# Antibody Fv designs against a Micrarchaeota PadR domain

The target was the transcription regulator PadR N-terminal domain-containing protein from a Micrarchaeota archaeon.

Target sequence (residues written without a prefix): MRKTTKPFKRLKRHLTSENLWLPIMSIIRKDGEAYAYALPDEMERRFGFKCSRVMVYIVLHMLEGQKLIKSAEKGRRKYYRLTKDGSDTLDAAKQYLKMLSSSL

Starting Fv (heavy chain H: and light chain L:, each numbered sequentially): VH: QVQLVESGGGVVQPGRSLRLSCAASGFTSGLYSDHWVRQAPGKGLEWVAVMYESFGFIDYVDSVKGRFTISRDNSKNTLYLQMNRLRAEDTAVYYCARIVLRLIRIGDRTILASNEVWGQGTTVTVSS VL: DIQMTQSPSSLSASVGDRVTITCRASQGIDNNLGWYQQKPGKAPKRLIYAASYLDSGVPSRFSGSGSGTEFTLTISSVQPEDFVTYYCLQNWDTLGTFGGGTKVEIK

A model of the two together, with the target as the first chain:
């Protein structure tokens, strides 16, 4: 059985639950758009961690306020897409993480 | 001076309708959710309905789906609960609540925090 | 459909006693749990948010602990005004779920 240390648990938190914008924006871009209610299930399925739907909602609100995502209504549902700035931010994050990993 | 005031409760026969109102004052903008919570006589609290207006999201407890409708009139800053086809088991004190969400940082953790405001409640009695 | 099982449903205590109330969630909810106090004829008042953080103005004799599925509210030294009813609430999902409540009665 593999032991999980405190420093590694902290690292995992900071790459996922403390930075929910990463998995959220990744899902939105991969799918073209995302329905807010479904995001917690999609994050668990694709990234292997559980998150609160309330927490996802407040992060979506902050991302929209920062103009990294935008919403549109389809019927009674609200869907999100990345803006250009959002897509560029996600690309910068992916590049940064790749570079950091290469240096370890 | 943030305040929520419910009104519209009363005594009605089964099968009839009532509309509850929850007037809000003193609130500023922000991400919030609006709620209806009820408490039957001598019983515990039950969350009935939620609205996140910013997301167009509404949900209900199963026992009221199809019968109750939460809505909001922004010009009057008032939340409503339309209750149709009332049953004896809907008898309760109904509270409205507003939860204003925010994130706070404590150490290396981001914590979901909120400010909550509750109304005083309005009583609905469904009896023959 | 998160169910909250709160225990005990009632308990008796004397002023000064330590009181412990527990809640169990039907699934993991991390720290997304609040504790509420309700006096007769009044709306509920939140005491604890995020499982363990004291709300503003709440006396320090109240504390919360737990994460995941098991949570505890503790009153370190019960005061006369504490003989009321307590509820836990999950806020993991957008529609919250209250526990069944615990009435704390004077012995």
């Amino acid at each position: 059985m593999r032991k999980t240390t405190k420093p590694f648990k902290r690292l995992k938190r900071h790459l996922t639950s403390e930075n929910l914008w990463l998995p959220i924006m990744s899902i939105i871009r991969k799918d073209g758009e995302a329905y807010a209610y479904a995001l917690p299930d999609e994050m668990e399925r694709r990234f292997g961690f559980k998150c609160s739907r309330v927490m996802v909602y407040i992060v979506l609100h902050m991302l929209e306020g920062q103009k990294l995502i935008k919403s549109a209504e389809k019927g009674r549902r609200k869907y999100y897409r990345l803006t250009k700035d959002g897509s560029d931010t996600l690309d910068a994050a992916k590049q940064y993480l790749k570079m950091l990993s290469s240096s370890l | 001076q943030v305040q929520l005031v419910e009104s519209g409760g009363g005594v009605v026969q089964p099968g009839r309708s009532l509309r509850l109102s929850c007037a809000a004052s003193g609130f500023t903008s922000g991400l919030y959710s609006d709620h209806w919570v009820r408490q039957a006589p001598g019983k515990g609290l039950e969350w009935v309905a939620v609205m996140y207006e910013s997301f167009g999201f509404i949900d209900y407890v199963d026992s009221v789906k199809g019968r109750f409708t939460i809505s909001r009139d922004n010009s009057k800053n008032t939340l409503y609960l339309q209750m149709n086809r009332l049953r004896a088991e809907d008898t309760a004190v109904y509270y409205c609540a507003r939860i204003v969400l925010r994130l706070i940082r404590i150490g290396d953790r981001t914590i979901l925090a909120s400010n909550e405001v509750w109304g005083q409640g309005t009583t609905v009695t469904v009896s023959s | 459909d998160i169910q909250m099982t709160q225990s005990p449903s009632s308990l008796s205590a004397s002023v000064g006693d330590r009181v412990t109330i527990t809640c169990r969630a039907s699934q993991g909810i991390d720290n997304n749990l609040g504790w509420y106090q309700q006096k007769p004829g009044k709306a509920p008042k939140r005491l604890i948010y995020a499982a363990s953080y004291l709300d503003s103005g709440v006396p320090s004799r109240f504390s919360g602990s737990g994460s995941g599925t098991e949570f505890t509210l503790t009153i370190s030294s019960v005061q006369p005004e504490d003989f009321v009813t307590y509820y836990c609430l999950q806020n993991w999902d957008t529609l919250g779920t209250f526990g069944g409540g615990t009435k704390v009665e004077i012995k």

All structures and effects described here were predicted by a structural model and, though plausible, were not verified by experiment.

## 1. Mutant H:S54K

Predicted affinity rose sharply over the starting design following S to K at position H:54, in CDR-H2. The serine had offered only a backbone hydrogen bond to K78. Lysine kept it and added a hydrogen bond to H61 and a salt bridge with E64, so its length and positive charge probably suited this polar stretch of target helix. The mutant became the incumbent.

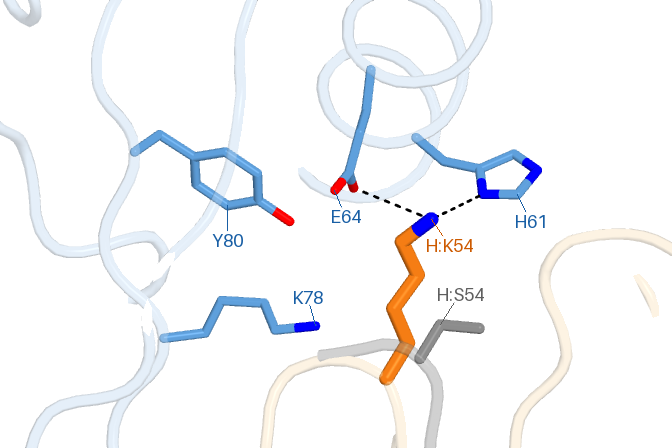
S to K at position H:54 beside H61, E64 and K78, with the old side chain gray, the new one orange and target residues blue. The close-ups each come from a single predicted structure, whose polar contacts are dashed; the discussion ignores those that don't recur across predictions.

## 2. Mutant H:L112I

By the model's reckoning, the mutant with L to I at position H:112 was about as good a binder as the incumbent. This CDR-H3 leucine lay against V54 and M55. Isoleucine also reached I58, but trading one aliphatic shape for another apparently mattered little on this hydrophobic patch. Leucine stayed.

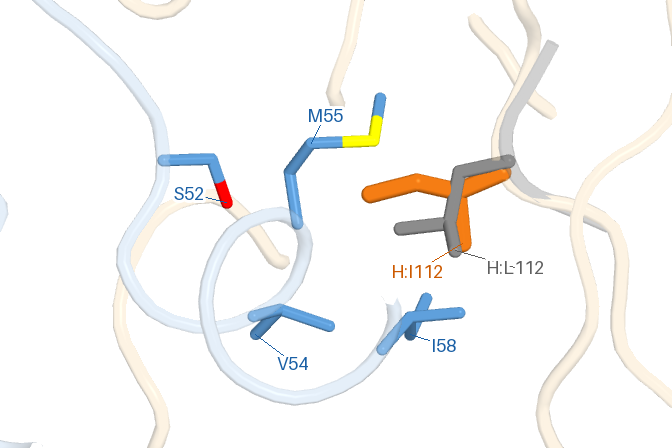
L to I at position H:112, with V54, M55 and I58.

## 3. Mutant L:T94S

When T to S at position L:94 was introduced into the incumbent, predicted binding weakened. The CDR-L3 threonine had rested against R53 and Y57, whereas serine only grazed these and V54. Losing the methyl group probably loosened the fit, and threonine was retained.

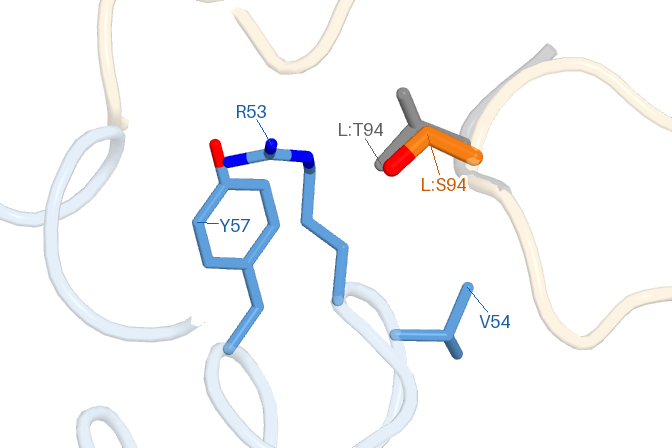
T to S at position L:94, with R53, V54 and Y57.

## 4. Mutant H:F57H

Computed affinity increased relative to the incumbent following F to H at position H:57, in CDR-H2. Like phenylalanine, histidine lay against the target's Y37 and Y57, but it also formed a hydrogen bond to Y57. A compact ring with polar nitrogens seemed a good match for tyrosine, which offers both an aromatic face and a hydroxyl. This mutant became the incumbent.

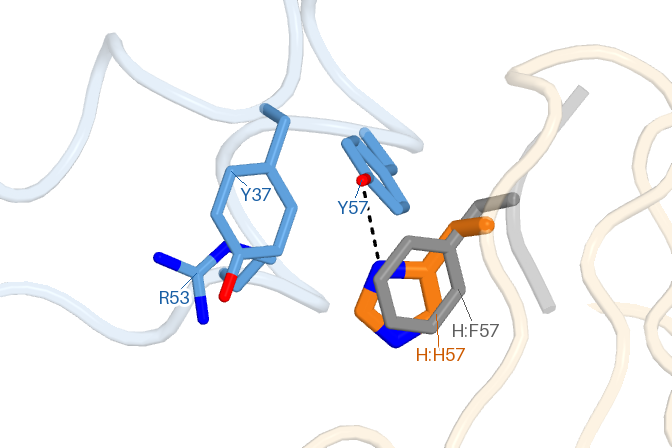
F to H at position H:57, with the target's Y37, R53 and Y57.

## 5. Mutant H:L112I

Tried again on the updated incumbent, L to I at position H:112 gave a binder the model rated about equal to it. Isoleucine once more added I58 to the contacts with V54 and M55, while H:L31 lost touch with Y57. The mutation was not kept.

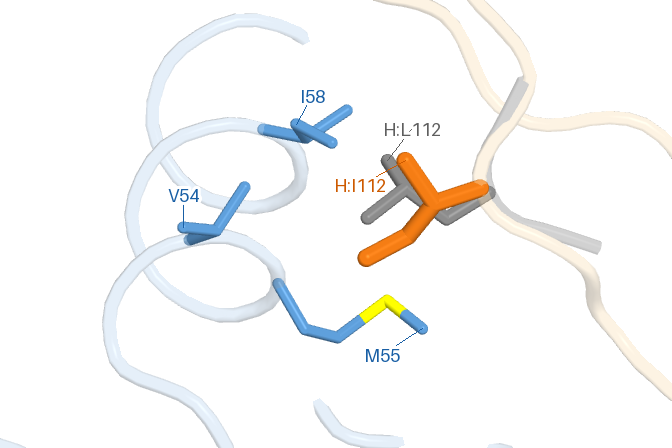
L to I at position H:112 in the H:H57 background, with V54, M55 and I58.

## 6. Mutant H:L31V

With L to V at position H:31 placed in the incumbent, binding was predicted to weaken. The CDR-H1 leucine had spanned Y57, I58 and H61, but valine reached only H61. Although H:K54 gained packing against H61, valine was probably too short to cover this helix face. Leucine remained.

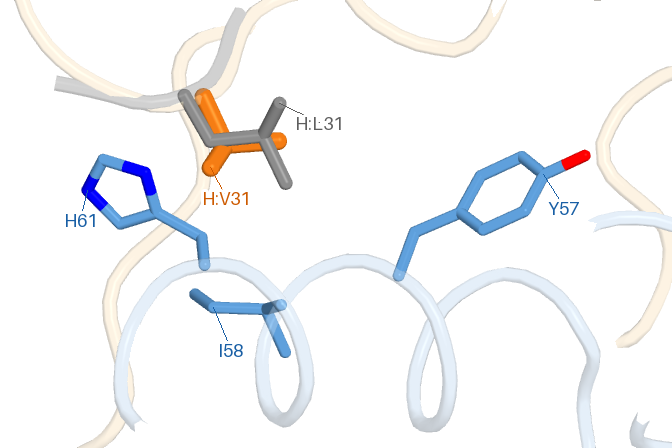
L to V at position H:31, with Y57, I58 and H61.

## 7. Mutant H:F55D

Modelled affinity fell below the incumbent's following F to D at position H:55, in CDR-H2. Phenylalanine had nestled among A36, Y57, L60 and Y80. Aspartate instead lay against Y57 and K78 and hydrogen-bonded to Y57, while H:H57 lost its own bond to that tyrosine.

R53 gained a backbone hydrogen bond with L:W92 and a salt bridge with L:D93, but these apparently could not offset putting a small, charged group in a largely hydrophobic site. The mutant was dropped.

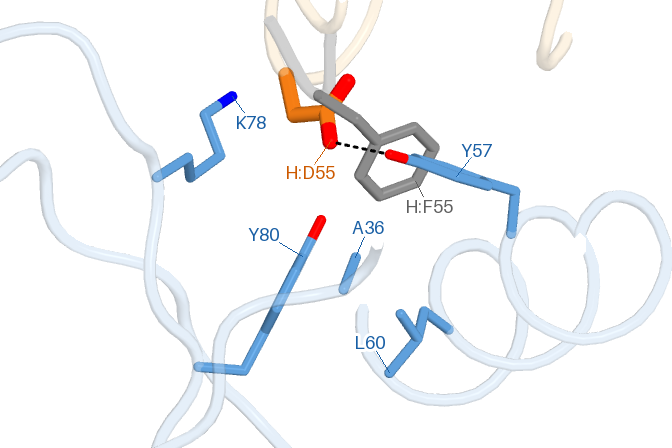
F to D at position H:55, with A36, Y57, L60, K78 and Y80.

## 8. Mutant L:N32S

The model judged the mutant with N to S at position L:32 to bind about as well as the incumbent. This CDR-L1 asparagine only brushed S52, and serine made no lasting contact, suggesting that the position contributed little. The incumbent stood.

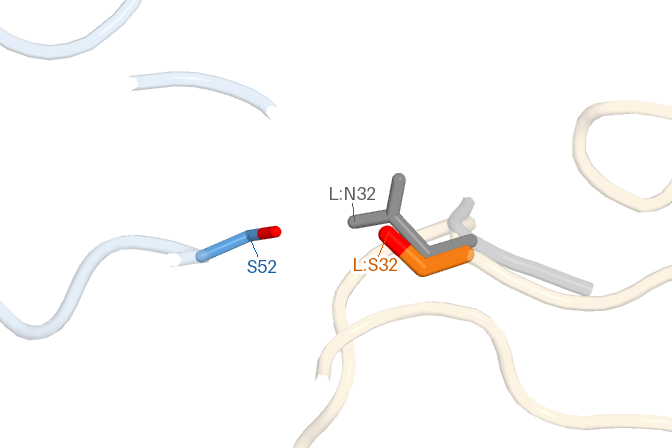
N to S at position L:32, with S52.

## 9. Mutant L:N91S

Introducing N to S at position L:91, in CDR-L3, left predicted binding essentially unchanged from the incumbent. Both side chains sat at the fringe of S52 and V54, so there was probably little to lose. H:L112 slipped away from M55 without evident cost. Asparagine was kept.

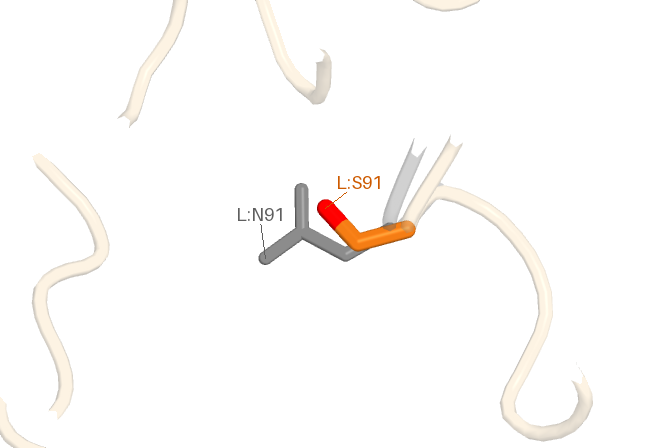
N to S at position L:91, with no target residue near enough to be drawn.

## 10. Mutant L:T94V

Against the incumbent, predicted affinity decreased following T to V at position L:94. Valine met R53 and Y57 just as threonine had, so the contacts did not explain the loss. Together with the serine mutant, this suggested that the site favored both threonine's branched shape and its hydroxyl. Threonine stayed.

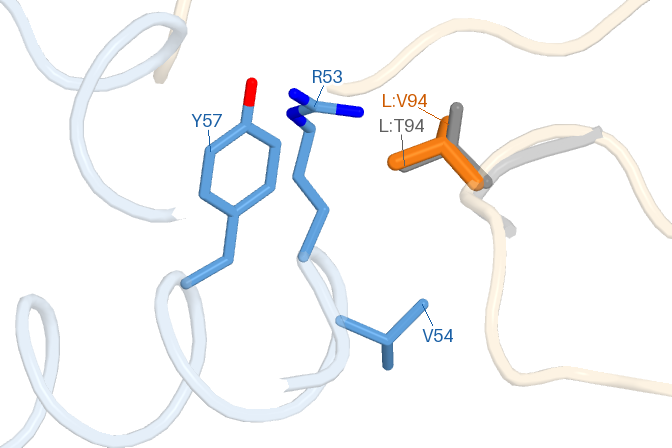
T to V at position L:94, with R53, V54 and Y57.

## 11. Mutant H:F55G

By the model's estimate, F to G at position H:55 made a weaker binder than the incumbent. Glycine held none of the ring's contacts with A36, Y57, L60 and Y80. Neighboring H:K54 also lost its bonds to H61, E64 and K78, suggesting that removing the side chain had unsettled the loop.

The light chain gained contacts, L:W92 and L:D93 with R53 and L:T94 with V54, but these did not make up the loss. The mutation was discarded.

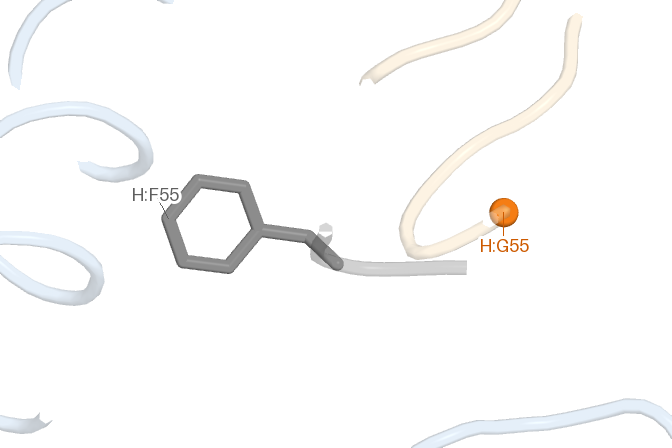
F to G at position H:55, with the old binder overlaid on the new pose and no target residue near enough to be drawn.

## 12. Mutant H:G30P

When G to P at position H:30 was made in the incumbent, computed binding weakened. Either residue at this CDR-H1 position only skimmed H61, but with proline H:L31 lost Y57 and H:L101 lost I58. Proline's restricted backbone may have shifted the loop and disturbed nearby packing. Glycine was retained.

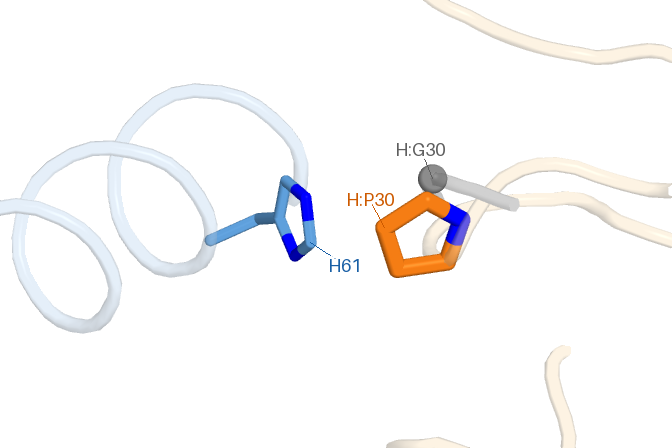
G to P at position H:30, with H61.

## 13. Mutant H:F55Q

Affinity was predicted to drop below the incumbent's following F to Q at position H:55. Glutamine stayed against Y57 and hydrogen-bonded to Y80, but gave up the packing with A36, L60 and Y80. Elsewhere, H:D108 lost its packing against H14. Even an uncharged polar group seemed a poor substitute here, and phenylalanine remained.

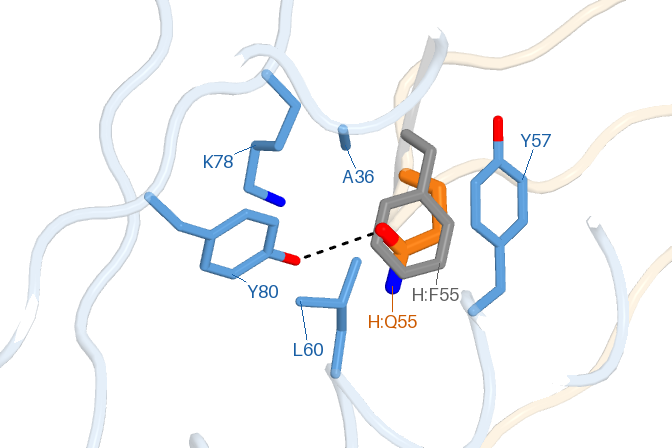
F to Q at position H:55, with A36, Y57, L60, K78 and Y80.

## 14. Mutant H:F55M

In the model, the mutant with F to M at position H:55 bound about as well as the incumbent. Of the ring's partners, methionine kept only Y57, and H:K54 lost its salt bridge with E64, so the contacts did not account for the tie. Compared with aspartate, glycine and glutamine, methionine suggested that nonpolar bulk mattered more than aromaticity. It was not adopted.

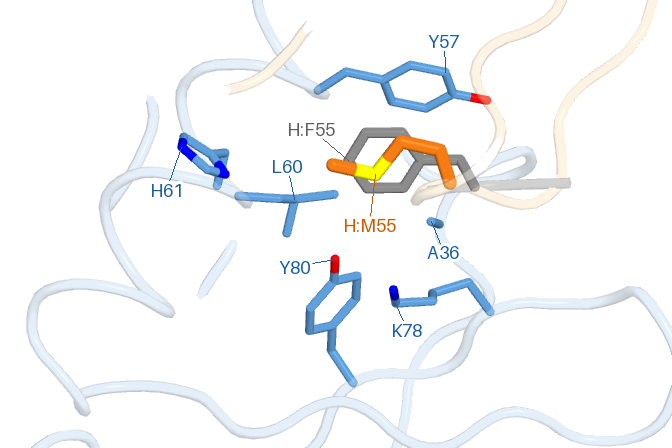
F to M at position H:55, with A36, Y57, L60 and Y80.

## 15. Mutant H:H57W

Once H to W at position H:57 entered the incumbent, predicted binding weakened. Tryptophan kept Y37 and Y57 and spread to A36, R53 and L60, but lacked histidine's hydrogen bond to Y57. H:K54 exchanged its hydrogen bond to H61 for packing against H61 and Y57 and a backbone bond to Y57. In CDR-H3, H:L101 lost V54 and H:L103 lost M62.

The larger ring may have nudged the binder out of place, gaining local contact at the expense of the wider fit. Histidine stayed.

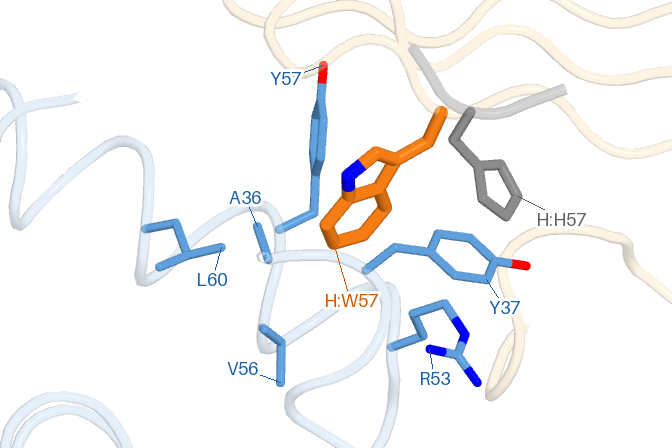
H to W at position H:57, with the target's A36, Y37, R53, Y57 and L60.

## 16. Mutant H:G56E

Predicted affinity held at about the incumbent's level following G to E at position H:56, in CDR-H2. Glycine had made only glancing contact with R76. Glutamate hydrogen-bonded to the backbone of K78 but formed no salt bridge in this basic region, and the bond perhaps only repaid the cost of displacing water. The mutation was not carried forward.

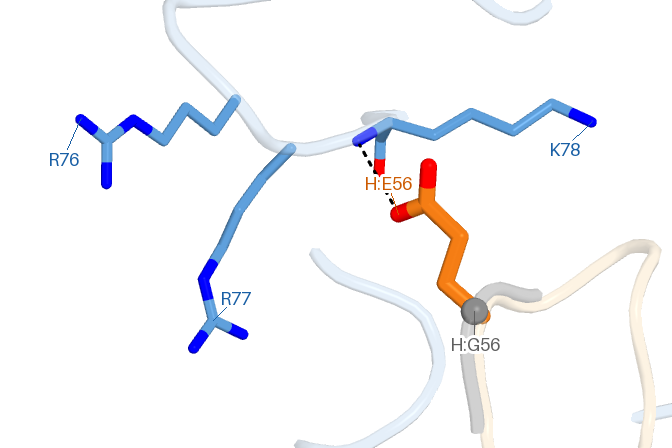
G to E at position H:56, with R76, R77 and K78.

## 17. Mutant H:G56L

By the model's reckoning, the mutant with G to L at position H:56 was a stronger binder than the incumbent. Where glycine had scarcely reached R76, leucine settled against E73, R76 and R77. Although charged at their tips, these residues have aliphatic stems, which probably gave leucine a surface to cover. The mutant became the incumbent.

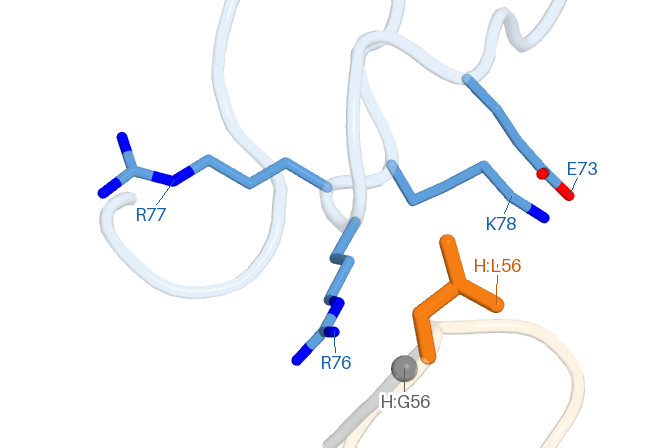
G to L at position H:56, with E73, R76, R77 and K78.

## 18. Mutant H:L112V

When L to V at position H:112 was introduced into the incumbent, modelled binding was essentially unchanged. Valine kept M55 and exchanged V54 for I58, while H:L56 gained contact with K78. As with isoleucine, the patch seemed indifferent to the exact aliphatic shape. Leucine was kept.

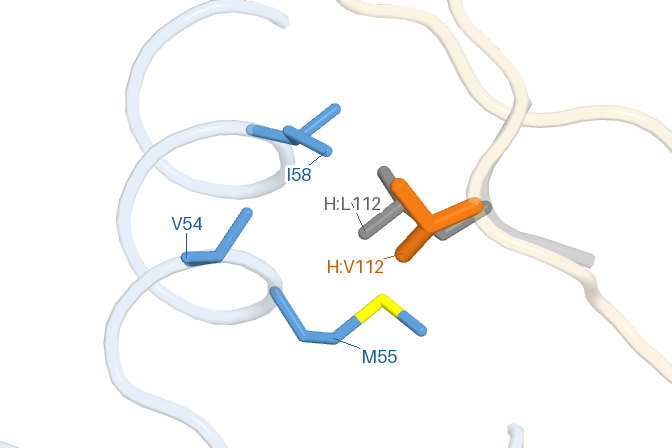
L to V at position H:112, with V54, M55 and I58.

## The resulting design

The best design was mutant 17, which carried S to K at position H:54, G to L at position H:56 and F to H at position H:57, all in CDR-H2. It was predicted to bind far more strongly than the starting Fv, and the model was confident in its interface.

Final sequences: VH: QVQLVESGGGVVQPGRSLRLSCAASGFTSGLYSDHWVRQAPGKGLEWVAVMYEKFLHIDYVDSVKGRFTISRDNSKNTLYLQMNRLRAEDTAVYYCARIVLRLIRIGDRTILASNEVWGQGTTVTVSS VL: DIQMTQSPSSLSASVGDRVTITCRASQGIDNNLGWYQQKPGKAPKRLIYAASYLDSGVPSRFSGSGSGTEFTLTISSVQPEDFVTYYCLQNWDTLGTFGGGTKVEIK

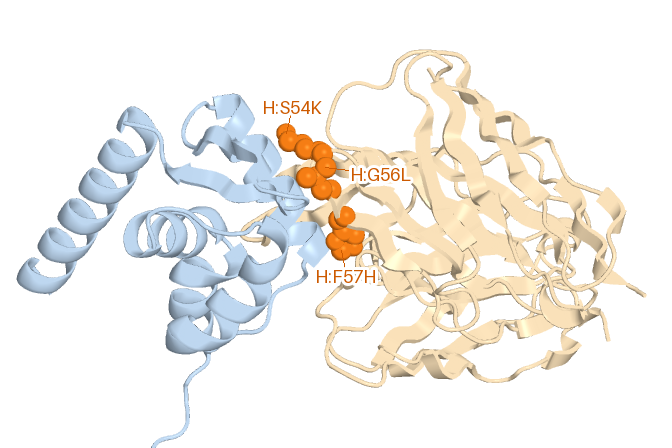
The whole final complex, with the target pale blue, the binder pale orange and side chains that differ from the start as orange spheres.

## What the predictions favored

The interface centered on the target helix running from R53 to E64. In CDR-H2, the predictions favored a long, positive side chain at H:54 to reach H61 and E64, and a bulky nonpolar one, F or M, at H:55 beside Y57. They also favored leucine at H:56 against E73, R76 and R77, and a compact, hydrogen-bonding ring at H:57 against Y37 and Y57. Leucine at H:31 and threonine at L:94 outperformed their replacements along the same helix. H:112 accepted L, I or V, and both L:32 and L:91 tolerated serine.

Other contacts were never tested by mutation. H:Y52 lay against Y57, H:L101 and H:L103 together covered V54, M55, I58 and M62, and L:W92 rested along K50 to S52. On the polar side, H:D108 paired with R10, R13 and H14, and H:R109 and H:T110 bonded to E18, although H:R109 also sat near the like-charged R13.

The predictions argued against polar residues or glycine at H:55, tryptophan at H:57, proline at H:30, a shorter side chain at H:31, and serine or valine at L:94. Extra contacts alone did not reliably raise predicted affinity: the favored mutations added interactions while preserving those the position already made.